The target is a DUF4440 domain-containing protein from Flavobacteriaceae, possibly a single domain of it.

Target sequence: MNLNKCLALLLFISISCKQASPTVDIEKDNAAIRNVLEQSAIDWSKGDLEGYMNAYWESEELQFIGSKGVTYGWEKTLSNYKKGYPTAAHTGTLTFDIIHVDFLAKGVYSVVGKYHLDRTVGEANGIFTLLFKQIDGKWKIIVDHSE

Starting minibinder: MRIARTLDGELSALIPGGGRNEDGNPKYWIHLVLVDGKLHFIVIDLEKKVLYRISLPATPEEFEKYAEEAEKLIEELKDKDAEEVFRRFKEKHQ

Predicted starting complex, target first:
């Protein structure tokens, strides 16, 4: 069968319509962010503070904001955790109650939650607000507001 | 109030409101975030676990003024809940 010029034009239109623009999938992003936090809690609960810190942006620009000011940087934040939680009795079992995961912009989410530490040296609780950003295809905490 | 600034120019401020409950926790938070030229004014009722949000165009200079406005609003409405604080801001800026 000789290829008709009209058939070639129909294929051309079909190919053009298959190109899709990148979109935001909020449900997928929400699930990915929650998984990052869940894995961090698992790692913390094993006493693996370096693993816990994988949820955080590994940069000097990371900001951890507490009542006494700002800790700048991933390394300093990790160092502070090691000083505050020097043993398994101090790290205990970490769980989260995630209240909201809120879309702000492509690759930027706000997270509000509560944490609970079950420890032999005594339980601890707190409330946090996190700014998550997608960096090199991975979700990382770039700002941590903690009370 | 503390304003965090990121490398990409995002701004973030968290302002507790509604006084402190018996546990020492605030009843609600106002979280202001500037990203991609938009202010997100977010009121989080920590007791009811409800979020209220409005978004509007803003510059970094305007963000700082909105953060100061939010602090004043919490003081002015110190006997009101998260929803009323949100409604007041929304009505003024729509």

Every structure here, and every gain, loss or tie in binding, is computed rather than measured.

## Position 14

Binder L14, on the second strand, rests against target T129 and H145. What does trimming it with L14->A do?

The mutant ranks far higher than the starting design and becomes the template. Alanine still reaches both residues, while binder W29 gains a hydrogen bond to target T129 and binder H31 settles against target S110. The smaller side chain probably lets the binder's sheet sit closer.

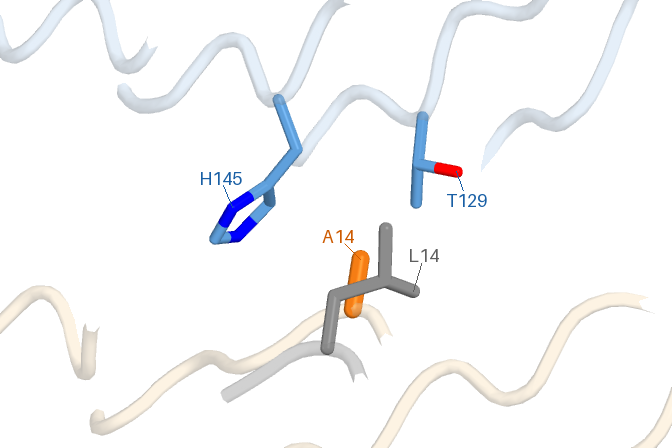
L14->A beside target T129 and H145, with the old side chain gray, the new one orange and target residues blue. Only one of the repeated predictions is pictured each time, with dashes for its possible hydrogen bonds; only those that persist from model to model count as bonds in the text.

## Positions 7 and 79

Binder L7 lies in a loop against target E61, while helical D79 makes no lasting contact. How does L7->K + D79->N fare?

Predicted binding is improved, and both changes enter the template. K7 keeps the contact and adds a salt bridge to E61; N79 stays clear of the target. Charge pairing is a tempting explanation, but this mutant cannot separate the two changes.

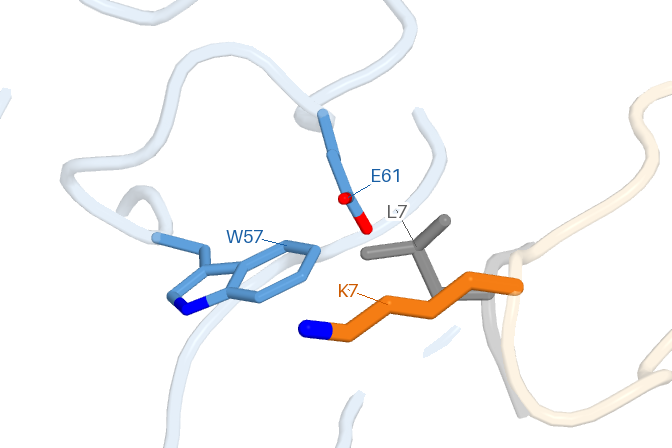
L7->K with target W57 and E61.

## Positions 2 and 4

Binder R2 touches target I65 and G69, and binder A4 touches target V143. What comes of R2->Y + A4->V?

Predicted binding is essentially unchanged, so the template stays. Y2 meets target I65 and V70 and hydrogen-bonds to Y72, while V4 adds target Q63 and I65 to its contacts. This largely nonpolar patch seems to accept both without rewarding them.

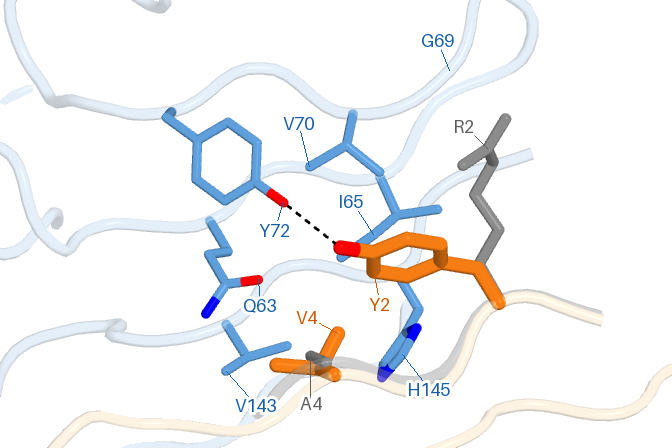
R2->Y + A4->V among target Q63, I65, V70, Y72 and V143.

## Position 25

Binder N25, in a loop, only grazes target K114 and I127. Does N25->K matter?

It ranks about level with the template and is dropped. Lysine hydrogen-bonds to the backbone of target N125, but such a peripheral bond may be worth little more than one to water.

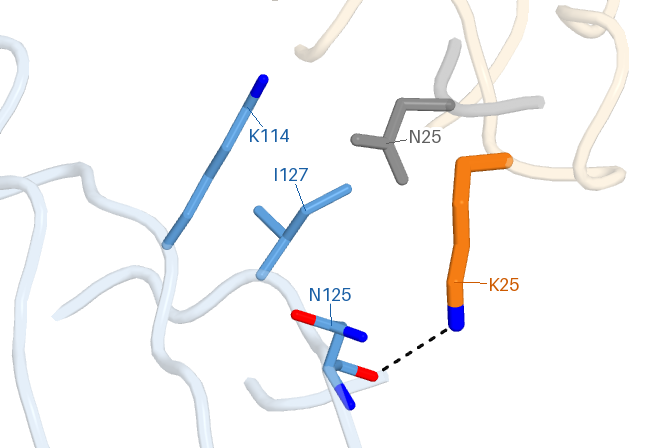
N25->K near target K114, N125 and I127.

## Positions 49 and 53

On the fifth strand, binder K49 forms a salt bridge with target D97, lies against I99 and makes a backbone hydrogen bond to H100. Binder R53 bonds to the backbone of target F103. What follows from K49->V + R53->N?

The pair is predicted to weaken binding greatly and is discarded. The binder shifts, leaving V49 just brushing target Q63 and I142, and N53 without a stable partner. These long polar side chains may anchor the strand, though their shares cannot be separated.

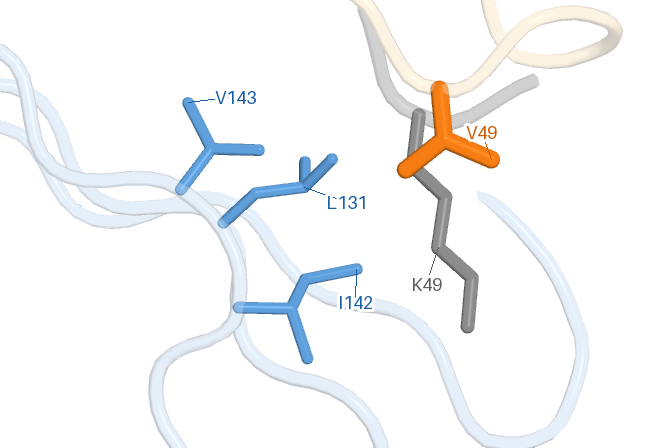
K49->V with target L131, I142 and V143, the old binder laid onto the new pose.

## Positions 31 and 49

Binder H31, on the third strand, touches target S110 and T129 and hydrogen-bonds to S110. Binder K49 pairs with target D97. Where does H31->F + K49->E rank?

Lower than the template, which stands. F31 reaches target L131 but cannot make the hydrogen bond. E49 finds a salt bridge with target K114, yet puts negative charge beside D97. Either the lost bond or the repulsion could be responsible.

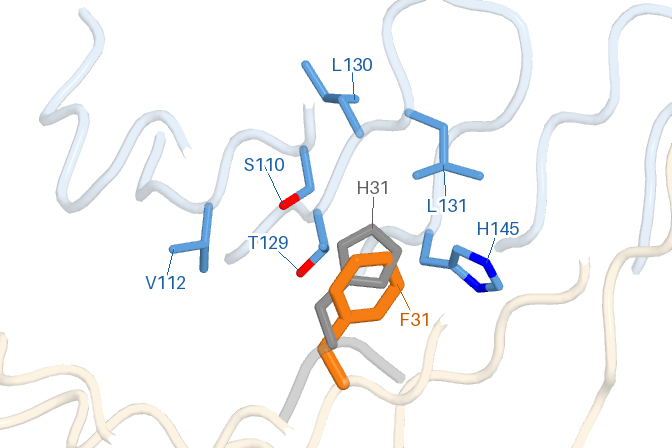
H31->F with target S110, T129 and L131.

## Positions 7 and 42

Binder K7 pairs with target E61, and binder I42, on the fourth strand, leans on target L104. What should we expect of K7->R + I42->V?

Predicted binding is reduced, and neither change is kept. Arginine preserves the salt bridge, whereas valine, one carbon shorter than isoleucine, loses L104. That makes position 42 the likelier cause.

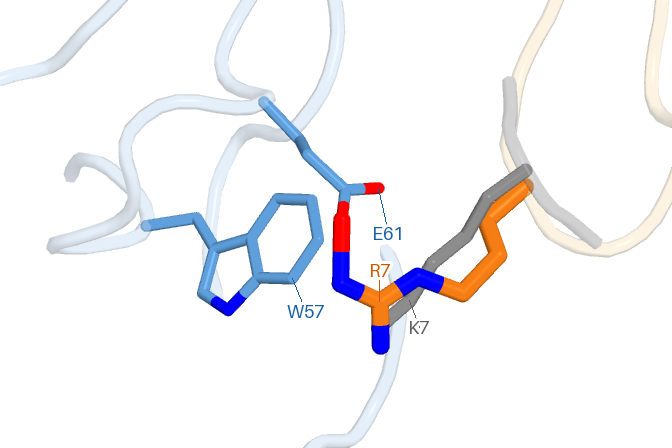
K7->R beside target W57 and E61.

## A hydroxyl at position 14

Binder A14 sits against target T129 and H145, both capable of hydrogen bonding. How does A14->S compare?

It ranks far lower, so alanine stays. Serine does bond to T129 and still touches H145, but binder contacts with target A105 and H100 disappear. Perhaps the new bond fails to repay stripping water from a hydroxyl, and this spot needs something both small and nonpolar.

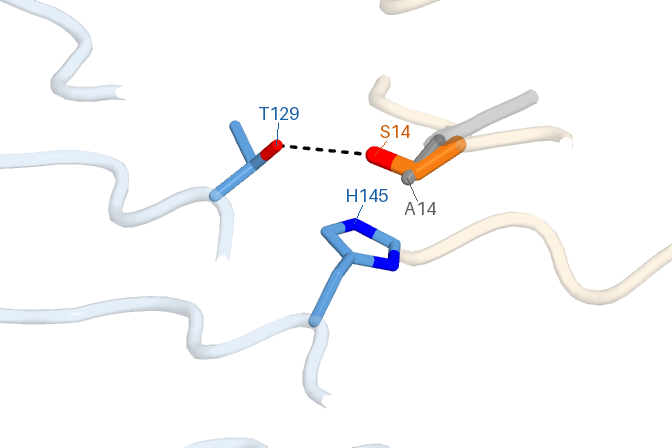
A14->S with target T129 and H145.

## Positions 7 and 53

Binder K7 bridges to target E61, and binder R53 bonds to the backbone of target F103. What happens with K7->D + R53->Y?

The mutant ranks far below the template and is set aside. Its placement on the target is too uncertain for contacts to be read. Aspartate might repel E61, and tyrosine might fail to replace arginine's bond, but both are conjecture.

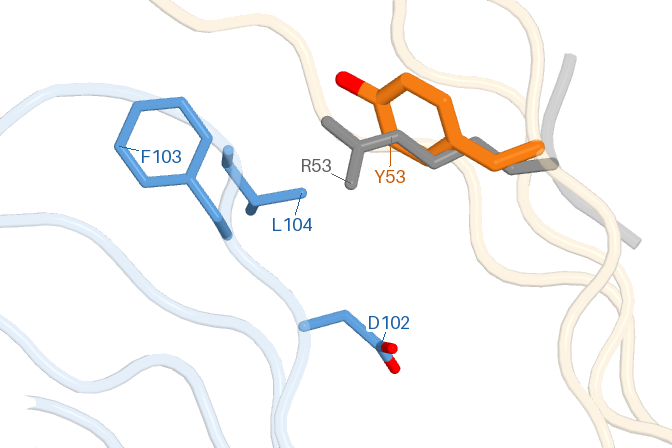
R53->Y near target D102, F103 and L104, the mutant laid onto the template's pose.

## Position 31

Binder H31 hydrogen-bonds to target S110 and touches T129. What is the effect of H31->Q?

Predicted binding is about the same, and the template holds. Glutamine keeps both interactions, suggesting that an amide can do the ring's job here.

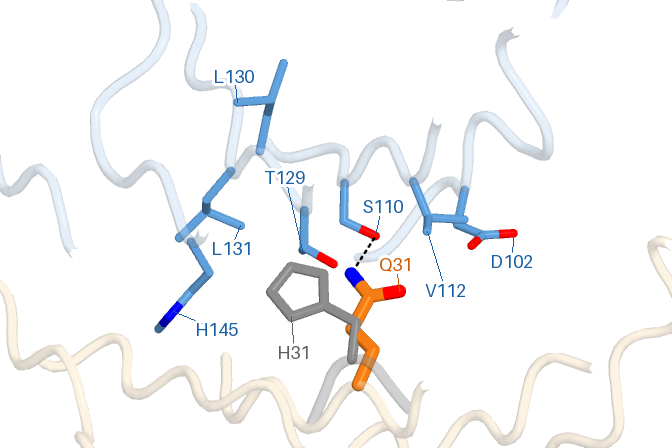
H31->Q with target S110, V112 and T129.

## Positions 2 and 10

Binder R2 lies against target I65 and G69, while binder E10, on the second strand, forms a salt bridge with target K133. How does R2->E + E10->L rank?

Roughly even with the template, so it is not adopted. E2 touches target I65 and V70, and L10 trades the salt bridge for contact with target L131. Charge seems unimportant at position 2, and nonpolar contact may compensate at 10.

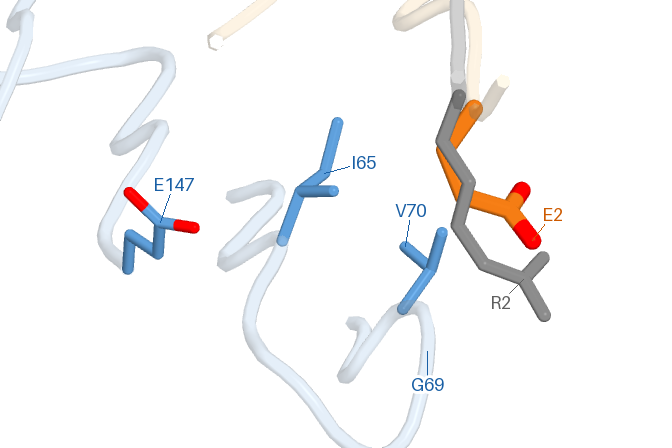
R2->E near target I65, G69 and V70.

## Positions 33 and 46

Binder V33, on the third strand, meets target L104 and L131, and binder loop residue L46 covers target I127. What does V33->F + L46->G bring?

Predicted binding is sharply reduced, and the template remains. F33 spreads onto target S110 and T129, G46 loses I127, and binder W29 loses its bond to T129. The ring may wedge the surfaces apart, or glycine may cost contact and loosen the loop.

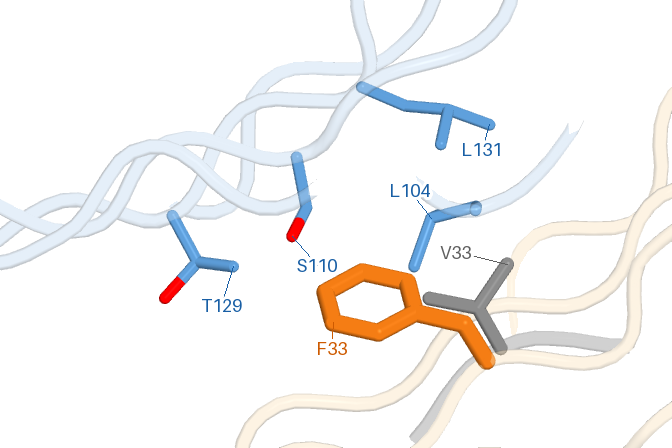
V33->F among target L104, S110, T129 and L131.

## Position 4

Binder A4, on the first strand, rests on target V143. How much does A4->S matter?

It is predicted to weaken binding severely and is rejected. No reliable pose emerges, so contacts cannot explain the loss. Since valine is tolerated here alongside R2->Y, polarity beside V143 is a likelier problem than size.

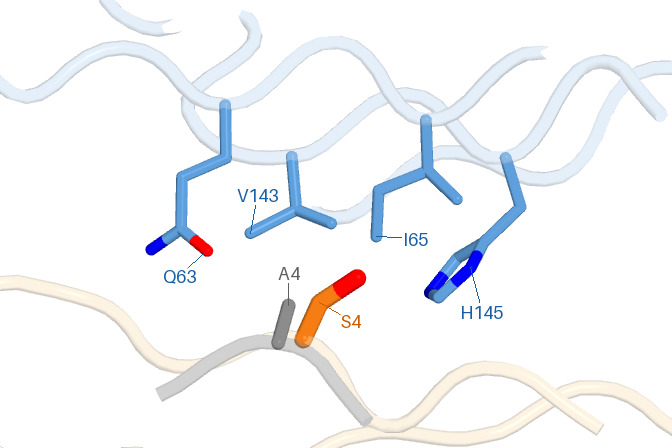
A4->S near target Q63, I65 and V143, the mutant laid onto the template's pose.

## Position 51

Binder L51, on the fifth strand, touches target H100 and D102. What does L51->A do?

Predicted binding is practically unchanged, and the template keeps leucine. Alanine retains H100 and gives up D102, where a hydrocarbon against a carboxylate probably contributes little.

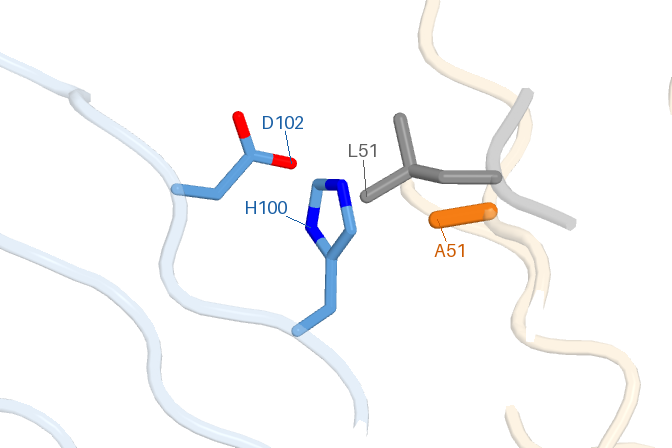
L51->A with target H100 and D102.

## Positions 14 and 42

Binder A14 contacts target T129 and H145, and binder I42 contacts target L104. Where does A14->L + I42->T land?

It ranks lower and is not carried forward. L14 additionally reaches target I127, but the bonds from binder W29 to target T129 and binder H31 to target S110 vanish, and T42 loses L104. Crowding at 14 fits the earlier leucine comparison, though shortening 42 may also contribute.

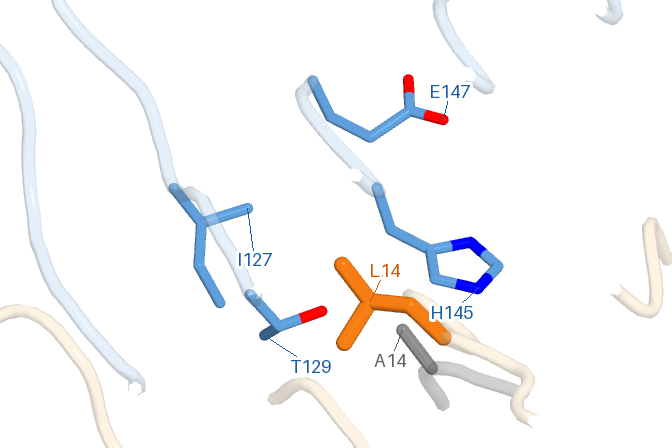
A14->L among target I127, T129, H145 and E147.

## Positions 8 and 31

Binder D8, in a loop, pairs with target K133, and binder H31 bonds to target S110. What about D8->E + H31->S?

The mutant ranks alongside the template, which stays. E8 maintains the salt bridge, and S31 bonds to target T129 instead. Position 31 seems content with different polar groups, provided they find a partner.

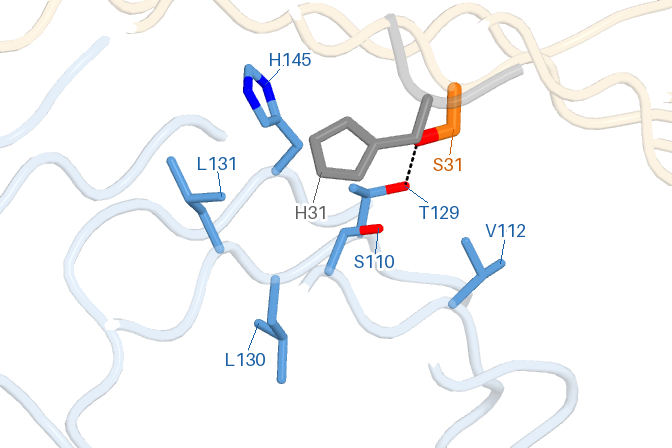
H31->S with target S110, V112 and T129.

## Leucine at position 7

Binder K7 both touches target E61 and forms a salt bridge with it. What does reverting with K7->L do?

Predicted binding is about unchanged, and lysine is retained. Leucine keeps the contact without the bridge, so the charge pair appears dispensable. The earlier gain from L7->K + D79->N therefore cannot simply be credited to lysine, and the contacts leave it unexplained.

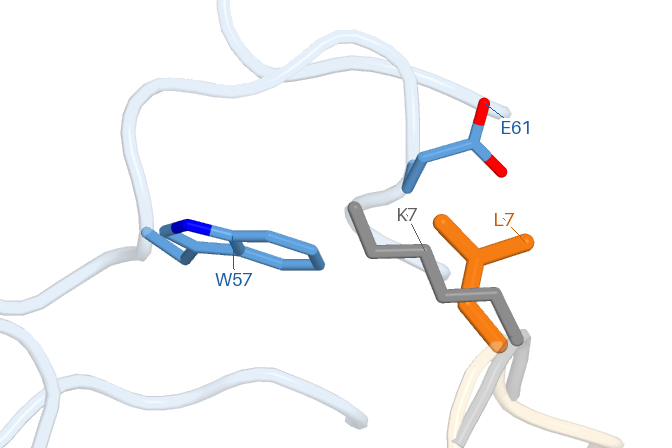
K7->L beside target W57 and E61.

## Arginine at position 7

Binder K7 is paired with target E61. How does K7->R fare alone?

It ranks about the same, leaving the template in place. Arginine keeps the salt bridge and also touches target W57. This tie points to I42->V as the cause of the loss in K7->R + I42->V.

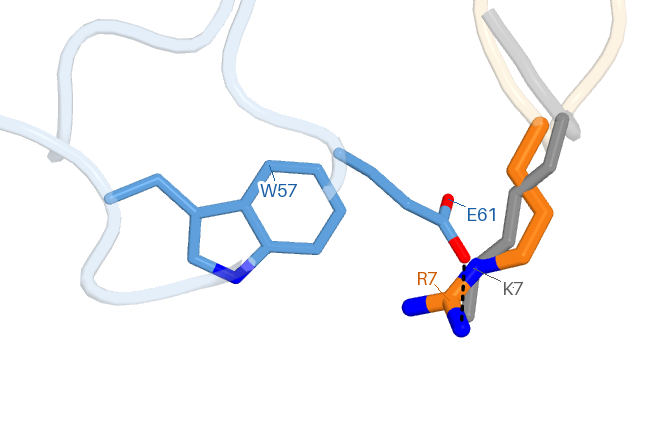
K7->R with target W57 and E61.

## The resulting design

The best design carries L7->K + L14->A + D79->N. It ranks far higher than the start, and its interface is modelled with confidence.

Final sequence: MRIARTKDGELSAAIPGGGRNEDGNPKYWIHLVLVDGKLHFIVIDLEKKVLYRISLPATPEEFEKYAEEAEKLIEELKNKDAEEVFRRFKEKHQ

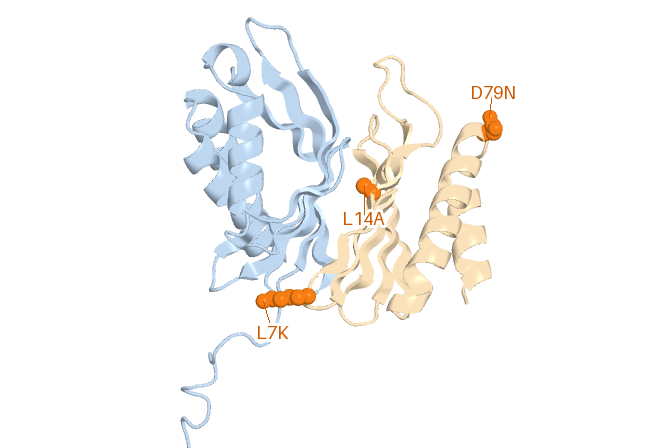
The final complex, with the target pale blue, the binder pale orange and side chains that differ from the start as orange spheres.

The predictions favor a binder that fits closely against the target's strands. The clearest preferences are alanine at binder position 14, facing target T129 and H145, and a nonpolar residue at 4, facing target V143. Serine at either is heavily penalized, and leucine appears too bulky at 14.

They also favor isoleucine at binder 42, long enough to reach target L104. On evidence from paired changes only, it is safest to keep binder V33 and L46 against target L104, L131 and I127, binder K49 beside target D97, and binder R53 at the backbone of target F103. Binder position 31 accepts several polar side chains that bond to target S110 or T129.

Binder positions 2, 7, 8, 10, 25 and 51 allow some latitude, although acids at 7 and 49 would face acidic target residues and are best avoided. Throughout, the predictions favor a suitable size and polarity over simply adding contacts.